Antibody substitutions against a plant cytokinin riboside 5'-monophosphate phosphoribohydrolase

The target is cytokinin riboside 5'-monophosphate phosphoribohydrolase from Mesangiospermae, possibly a single domain of it: MARQADAFIALPGGYGTLEELLEVITWAQLGIHDKPVGLLNVDGYYNSLLSFIDKAVDEGFIAPSARHIIVSAQNAQELLSKLEV

The starting antibody Fv, numbered sequentially along each chain, is: VH: EVQLQQSGAELVKPGASVKLSCTASGFTLKGKVMHWVKQRPEQGLEWIGRIDTKNGDTKYDPKFQGKATITADTSSNAAYLQLSSLTSEDTAVYFCARGRDFPMYWGQGTLVTVSS VL: DIVLTQSPASLAVSLGQRATISCRASESVDYKGNSELHWYQQKPGQPPKLLIYRADILYSGIPTRFSGSGSRTDFTLTINPVEADDVATYYCQQGDEESGAFGGGTKLEIK

Computed backbone of the complex, before any changes:
Amino acid sequence: MARQADAFIALPGGYGTLEELLEVITWAQLGIHDKPVGLLNVDGYYNSLLSFIDKAVDEGFIAPSARHIIVSAQNAQELLSKLEV
Amino acid sequence: EVQLQQSGAELVKPGASVKLSCTASGFTLKGKVMHWVKQRPEQGLEWIGRIDTKNGDTKYDPKFQGKATITADTSSNAAYLQLSSLTSEDTAVYFCARGRDFPMYWGQGTLVTVSS
Amino acid sequence: DIVLTQSPASLAVSLGQRATISCRASESVDYKGNSELHWYQQKPGQPPKLLIYRADILYSGIPTRFSGSGSRTDFTLTINPVEADDVATYYCQQGDEESGAFGGGTKLEIK
Repeated sequence: MARQADAFIALPGGYGTLEELLEVITWAQLGIHDKPVGLLNVDGYYNSLLSFIDKAVDEGFIAPSARHIIVSAQNAQELLSKLEV
Repeated sequence: EVQLQQSGAELVKPGASVKLSCTASGFTLKGKVMHWVKQRPEQGLEWIGRIDTKNGDTKYDPKFQGKATITADTSSNAAYLQLSSLTSEDTAVYFCARGRDFPMYWGQGTLVTVSS
Repeated sequence: DIVLTQSPASLAVSLGQRATISCRASESVDYKGNSELHWYQQKPGQPPKLLIYRADILYSGIPTRFSGSGSRTDFTLTINPVEADDVATYYCQQGDEESGAFGGGTKLEIK
């Protein structure tokens, strides 16, 4: 059995979900936790957000090392597999 | 608007060298990663290398070590590809592209023709 | 050095059908759950155009009929349904801070 809080997972959602998502990402950058943050990207819901984040990496606003805090997948099975690494 | 403007076509003789330019507009080159990619006529894409313009660090595909030299001049907002000891195998279109982990924005390409 | 092998080298697909293009890496391209495998479309006389990055993320402005899947060493680009505008050569690319190898390309034609 996997322990709770082995990873954070964001489901498709609105502003509240995005606020929580960005909060846990920032906490990882600050070293408050070391858990990966997963985005459940059903039907490409988060594609625009991920594109923006990767544009920010290219612009130098987000360090390449910080980009790897986030993983994504289009279904739950695949996402859980990515989070175990 | 992010744009990469590449220098014009080159017709050069075997044994010569050529220096191609890629000028950034709509963004500041410093701090970006710039790639160069070769494509021979009717053939696939070959990654030549890249430069991190923050510190000038370069990486090259082993096939281009000694053939290609990648530089950047942040004051001119441009990256450069120098090709030495040209042979017919160097006849190709050369693309520049911007992207830290992978090419995202591409220039239009520069045709280099090596002919006697 | 990572070698990318695309298959098939060419394929012909009827309009409205599914096209599937494979890319196999000589070693894993994953880093901390992220696959650094990217897909490009190139039409004659044009530069390459980014379609899919990090295996399965659709780039801005690319139609949803393009999709990517896979991890580690085995990756797939799917075009469904195929439209006339999709006649092009498709390349996979492994890219990170240290490398940028391209696959050999897959030419898509309409039959």

All structures here are computed, and every effect on binding is a prediction, not a measurement.

Round 1 changes heavy Arg100 to Tyr, light Asn34 to Gly and light Asp56 to Ser. Arg100 contacts target Val57, Asp58 and Pro64; Asn34 hydrogen-bonds to target His68 and the Ile70 backbone; Asp56 engages target Gln74 and Lys82. The combination is expected to hurt, and the starting design remains the incumbent. No reliable binding geometry emerges, and the substitutions cannot be judged separately here.

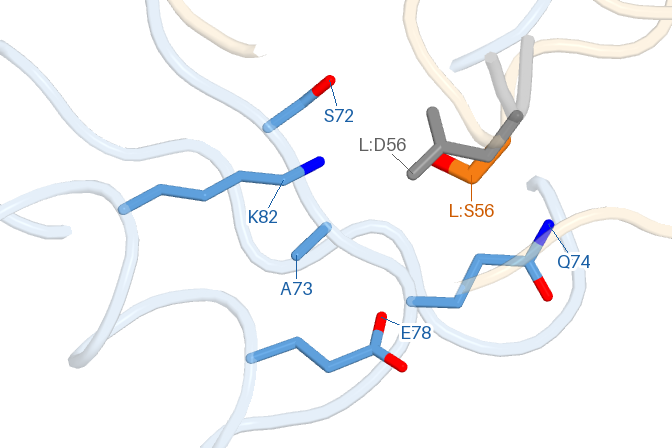
Light Asp56 to Ser near target Gln74, Glu78 and Lys82, with the old side chain gray, the new one orange and target residues blue. Each close-up shows one of several predicted models, with close polar atoms joined by dashes; some don't hold up in repeat predictions, and the text doesn't count them.

Round 2 tests light Asp56 to Ser alone. This CDR-L2 aspartate forms a salt bridge with target Lys82 and a backbone hydrogen bond to Gln74, while lying near the like-charged Glu78. The substitution is predicted to be damaging. The complex cannot be modeled with confidence, but the attraction to Lys82 may be worth more than relief from Glu78.

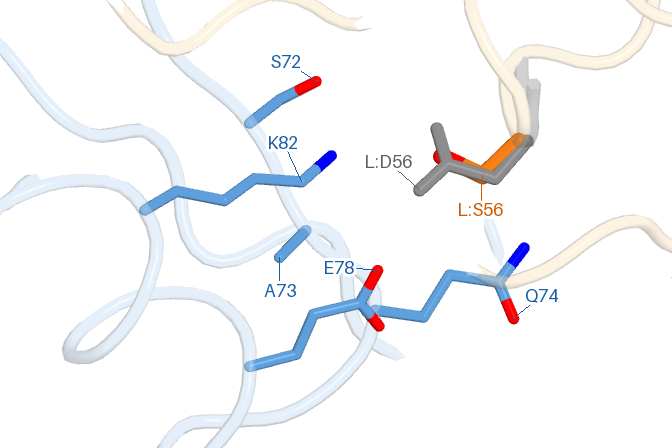
Light Asp56 to Ser beside target Gln74, Glu78 and Lys82.

Round 3 changes heavy Arg98 to Trp in CDR-H3, where arginine forms salt bridges with target Asp58 and Glu59. This is expected to hurt. The variant's placement is uncertain, plausibly because a bulky, neutral ring cannot complement the acidic pair.

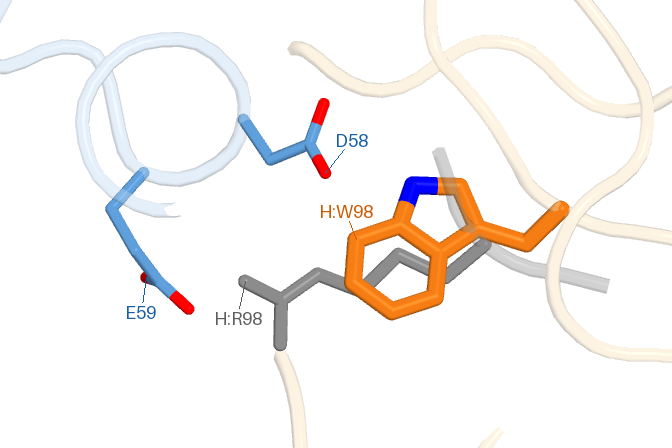
Heavy Arg98 to Trp with target Asp58 and Glu59.

Round 4 changes light Tyr59 to Trp, at a CDR-L2 position with no consistent target contact. The substitution is predicted to be advantageous and enters the incumbent. Trp59 rests against target Ser51 and Lys55, suggesting that the larger ring reaches helix surface that tyrosine misses. Light Tyr53 and Asp56 also gain packing, on target Ser51 and Gln74 respectively, although light Asn34 loses its bond to target His68.

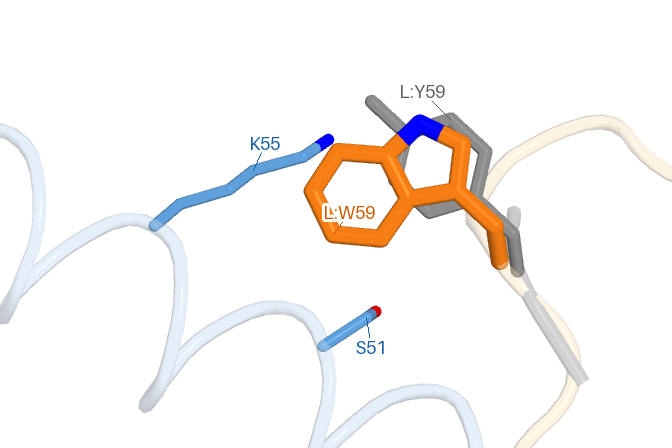
Light Tyr59 to Trp with target Ser51 and Lys55.

Round 5 changes heavy Tyr105 to Leu in CDR-H3, where the tyrosine only grazes target Lys55 and Asp58. Leucine is expected to hurt and is not kept. It makes no lasting target contact, and the packing just gained by light Tyr53 and Asp56 disappears. The tyrosine may therefore act indirectly, by supporting the arrangement of the loops.

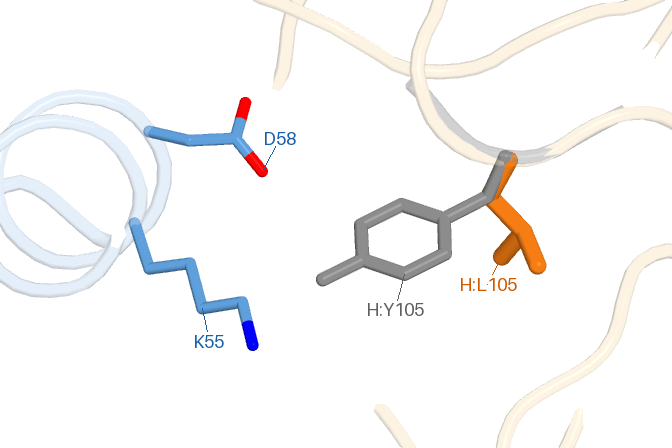
Heavy Tyr105 to Leu near target Lys55 and Asp58.

Round 6 changes heavy Lys32 to Tyr. This CDR-H1 lysine lies against target Glu59 and forms a salt bridge with it. The prediction is that the substitution is severely damaging. No dependable complex results, probably because tyrosine offers packing but no positive charge.

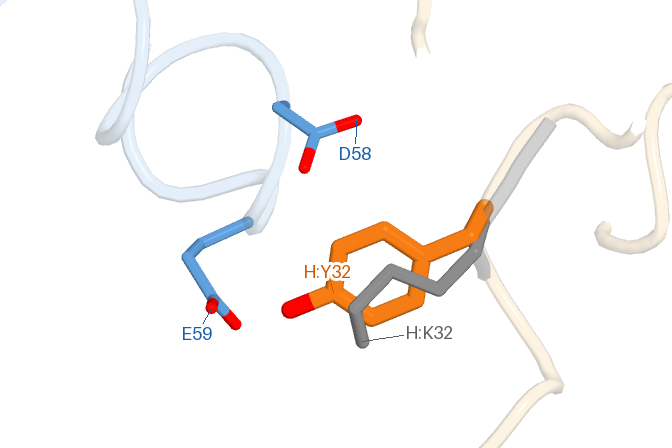
Heavy Lys32 to Tyr, overlaid on the earlier design's pose, with target Asp58 and Glu59.

Round 7 changes the same partner of target Glu59, heavy Lys32, to Asp. This is expected to hurt greatly, and lysine stays. The binding geometry is again unresolved. Aspartate would face the acidic patch with a like charge, but since neutral tyrosine also fares badly, the missing positive charge is the likely common cause.

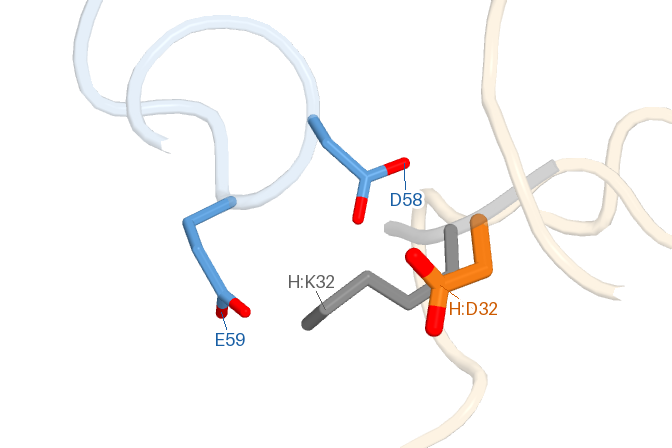
Heavy Lys32 to Asp with target Asp58 and Glu59.

Round 8 combines heavy Arg100 to Glu, light Tyr31 to Phe and light Asn34 to Phe. Arg100 touches target Asp58 and Pro64, Tyr31 lies against target His68, and Asn34 bonds to the target Ile70 backbone. The set is predicted to be highly damaging and is dropped. Without a trustworthy pose the cause is open; an acid near target Asp58 and the loss of the asparagine's hydrogen bond are both candidates.

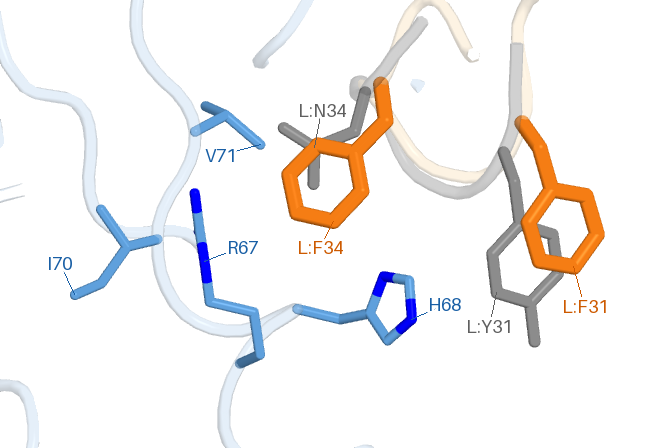
Light Asn34 to Phe and Tyr31 to Phe with target Arg67, His68, Ile70 and Val71.

Round 9 changes light Gly33 to Arg, Tyr53 to Asn and Leu58 to Asn. Gly33 in CDR-L1 brushes target Val71 and Lys82, and Leu58 in CDR-L2 brushes target Asn47. Framework Tyr53 packs against target Ser51 and Asp54 and hydrogen-bonds to Asp54 and the Leu50 and Ser51 backbone. Together the substitutions are expected to help, and all join the incumbent.

Arg33 now extends over target Pro36, Val71 and Val85 and bonds to the Leu83 and Val85 backbone, a setting that suits its long aliphatic stem and polar tip. Both asparagines make only marginal contact, but heavy Phe102, heavy Met104 and light Trp59 now pack against target Asp54. The added reach and the repacking could each contribute, and no single substitution can be credited.

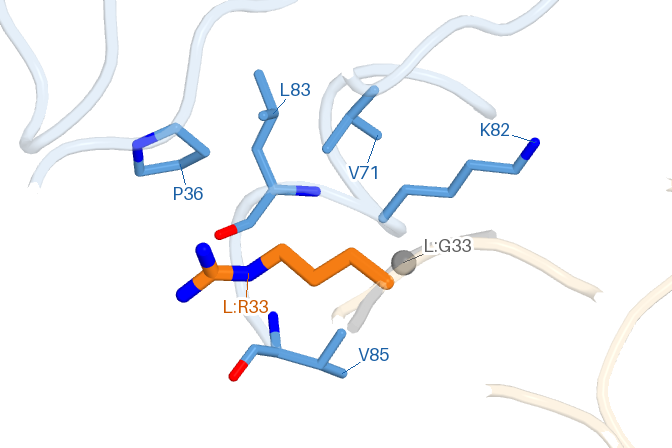
Light Gly33 to Arg with target Pro36, Val71, Lys82, Leu83 and Val85.

Round 10 changes light Asn53 to Thr, where the asparagine just reaches target Asp54. Threonine is predicted to be advantageous, and the variant becomes the incumbent. Its contact with Asp54 is equally faint, so the contacts do not explain the gain.

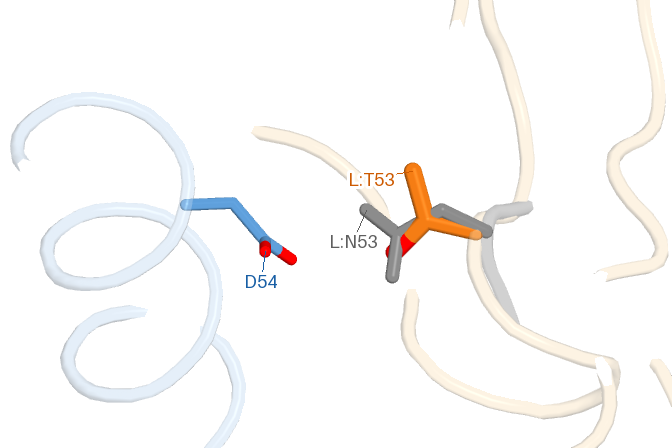
Light Asn53 to Thr beside target Asp54.

Round 11 changes heavy Phe102 to Ile in CDR-H3, where the ring lies against target Asp54. The substitution is expected to hurt, so phenylalanine remains. Isoleucine scarcely reaches Asp54, suggesting that ring size and shape matter more than hydrophobicity alone.

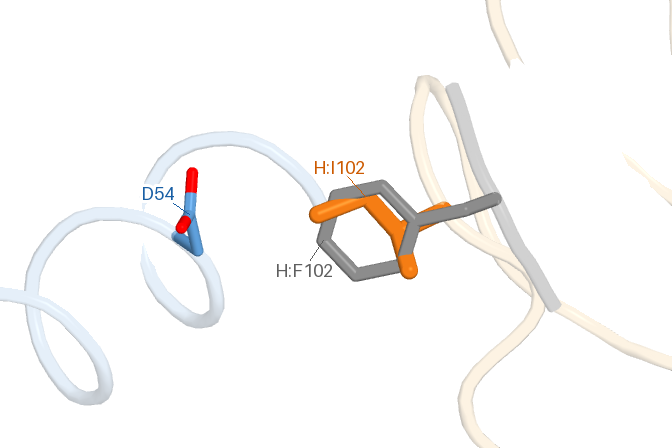
Heavy Phe102 to Ile beside target Asp54.

Round 12 changes heavy Arg100 to Val. This CDR-H3 arginine packs against target Pro64 and bonds through its own backbone to Asp58. Valine is predicted to be tolerated, with no clear gain, and the incumbent stands. It keeps the backbone bond and packs against target Val57, Asp58 and Pro64, so a positive charge appears dispensable here.

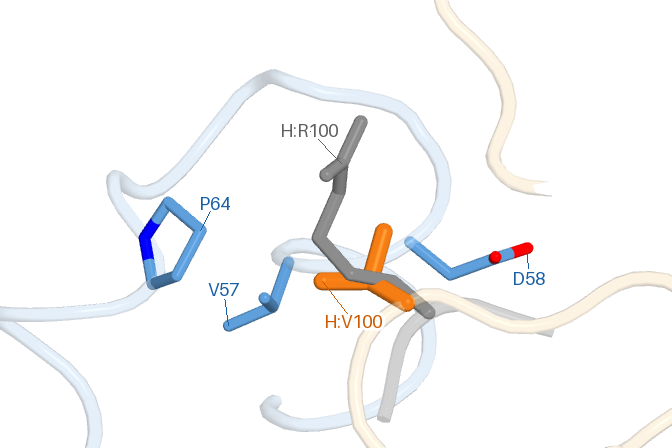
Heavy Arg100 to Val with target Val57, Asp58 and Pro64.

Round 13 tests light Tyr31 to Phe alone, at the CDR-L1 contact with target His68. The change is expected to be neutral and is not adopted. Phenylalanine preserves the packing, so the hydroxyl seems unnecessary and this substitution is an unlikely sole cause of the round 8 result. Light Asp56 loses its salt bridge to target Lys82 without evident cost, so that bridge may not fully explain round 2.

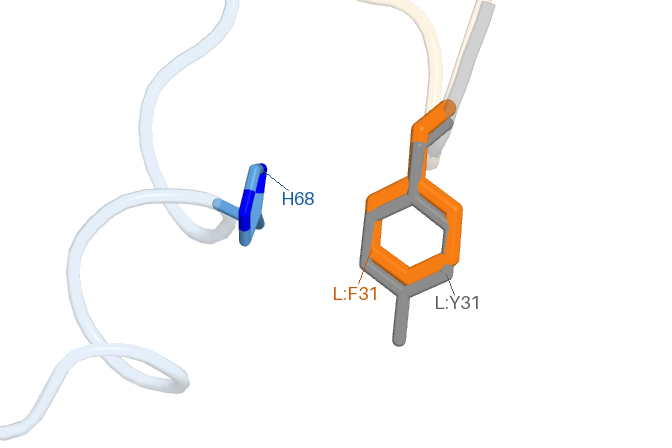
Light Tyr31 to Phe beside target His68.

Round 14 combines heavy Lys32 to Asn, heavy Arg100 to Asp and light Arg33 to Ile. Lys32 pairs with target Glu59, Arg100 contacts target Asp58 and Pro64, and Arg33 spans target Pro36, Val71 and Val85. The combination is predicted to be strongly damaging and is discarded. Asn32 merely grazes target Asp58, Asp100 keeps the backbone bond but packs on target Val57 instead of Pro64, and Ile33 retains only target Val71. Light Asn34 regains its bond to target His68, while light Asp56 loses packing on target Gln74. The lost lysine salt bridge fits rounds 6 and 7, though all three substitutions may contribute.

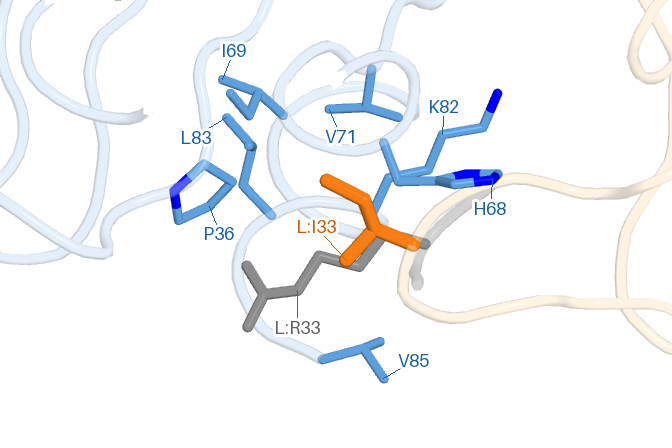
Light Arg33 to Ile with target residues including Pro36, Val71, Leu83 and Val85.

Round 15 changes heavy Tyr105 to Ser, light Arg54 to Ile and light Glu97 to Ser. Tyr105 skims target Lys55 and Asp58, and Glu97 in CDR-L3 skims target Pro64. Arg54 in CDR-L2 forms a salt bridge with target Asp54 and packs against the like-charged Arg67. The set is expected to hurt badly, leaving the incumbent in place. No credible pose is obtained; losing the salt bridge and the tyrosine's support may both matter.

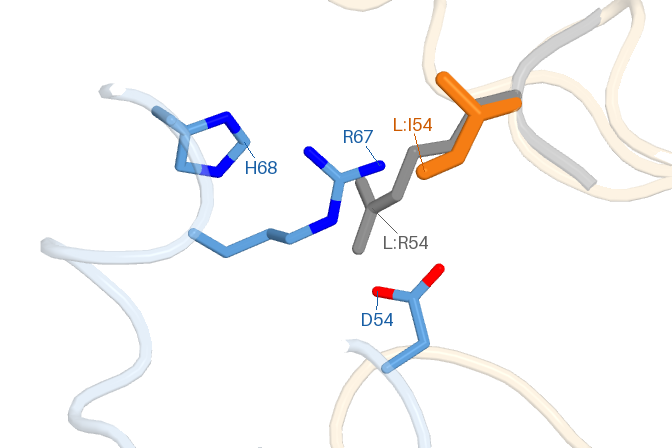
Light Arg54 to Ile, overlaid on the earlier design's pose, with target Asp54, Arg67 and His68.

The best design is the round 10 variant, which carries light Gly33 to Arg, Tyr53 to Thr, Leu58 to Asn and Tyr59 to Trp. It is predicted to bind far better than the starting design, with a confidently modeled interface. Its sequence is: VH: EVQLQQSGAELVKPGASVKLSCTASGFTLKGKVMHWVKQRPEQGLEWIGRIDTKNGDTKYDPKFQGKATITADTSSNAAYLQLSSLTSEDTAVYFCARGRDFPMYWGQGTLVTVSS VL: DIVLTQSPASLAVSLGQRATISCRASESVDYKRNSELHWYQQKPGQPPKLLITRADINWSGIPTRFSGSGSRTDFTLTINPVEADDVATYYCQQGDEESGAFGGGTKLEIK

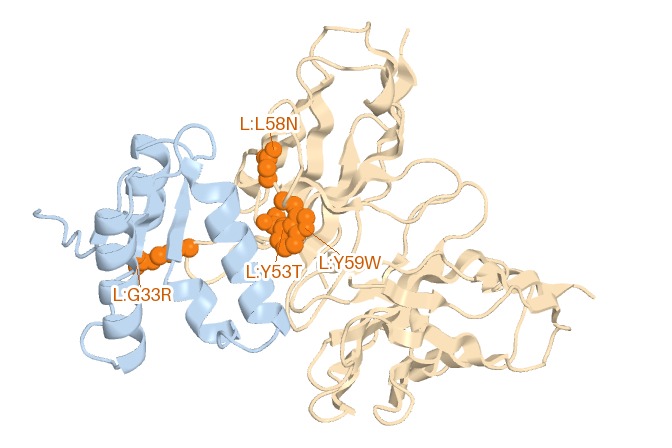
The final complex, with the target pale blue, the binder pale orange and side chains that differ from the start as orange spheres.

The predictions favor positive charges facing the target's acidic helix: heavy Lys32 and Arg98 at Asp58 and Glu59 and, on weaker evidence, light Arg54 at Asp54. They favor aromatic rings along that helix, with light Trp59 over target Ser51, Asp54 and Lys55, heavy Phe102 against Asp54, and heavy Tyr105 nearby. Light position 56 prefers aspartate to serine near target Lys82, and light 53 prefers threonine to asparagine. Light Arg33, reaching target Pro36, Val71 and Val85, and light Asn34, bonding to the Ile70 backbone, look useful but are never tested alone. Heavy 100 accepts arginine or valine at target Pro64, and light 31 accepts tyrosine or phenylalanine at target His68. The changes to avoid are neutralizing or reversing the charges that face Asp58 and Glu59, and replacing the CDR-H3 rings with smaller aliphatic side chains.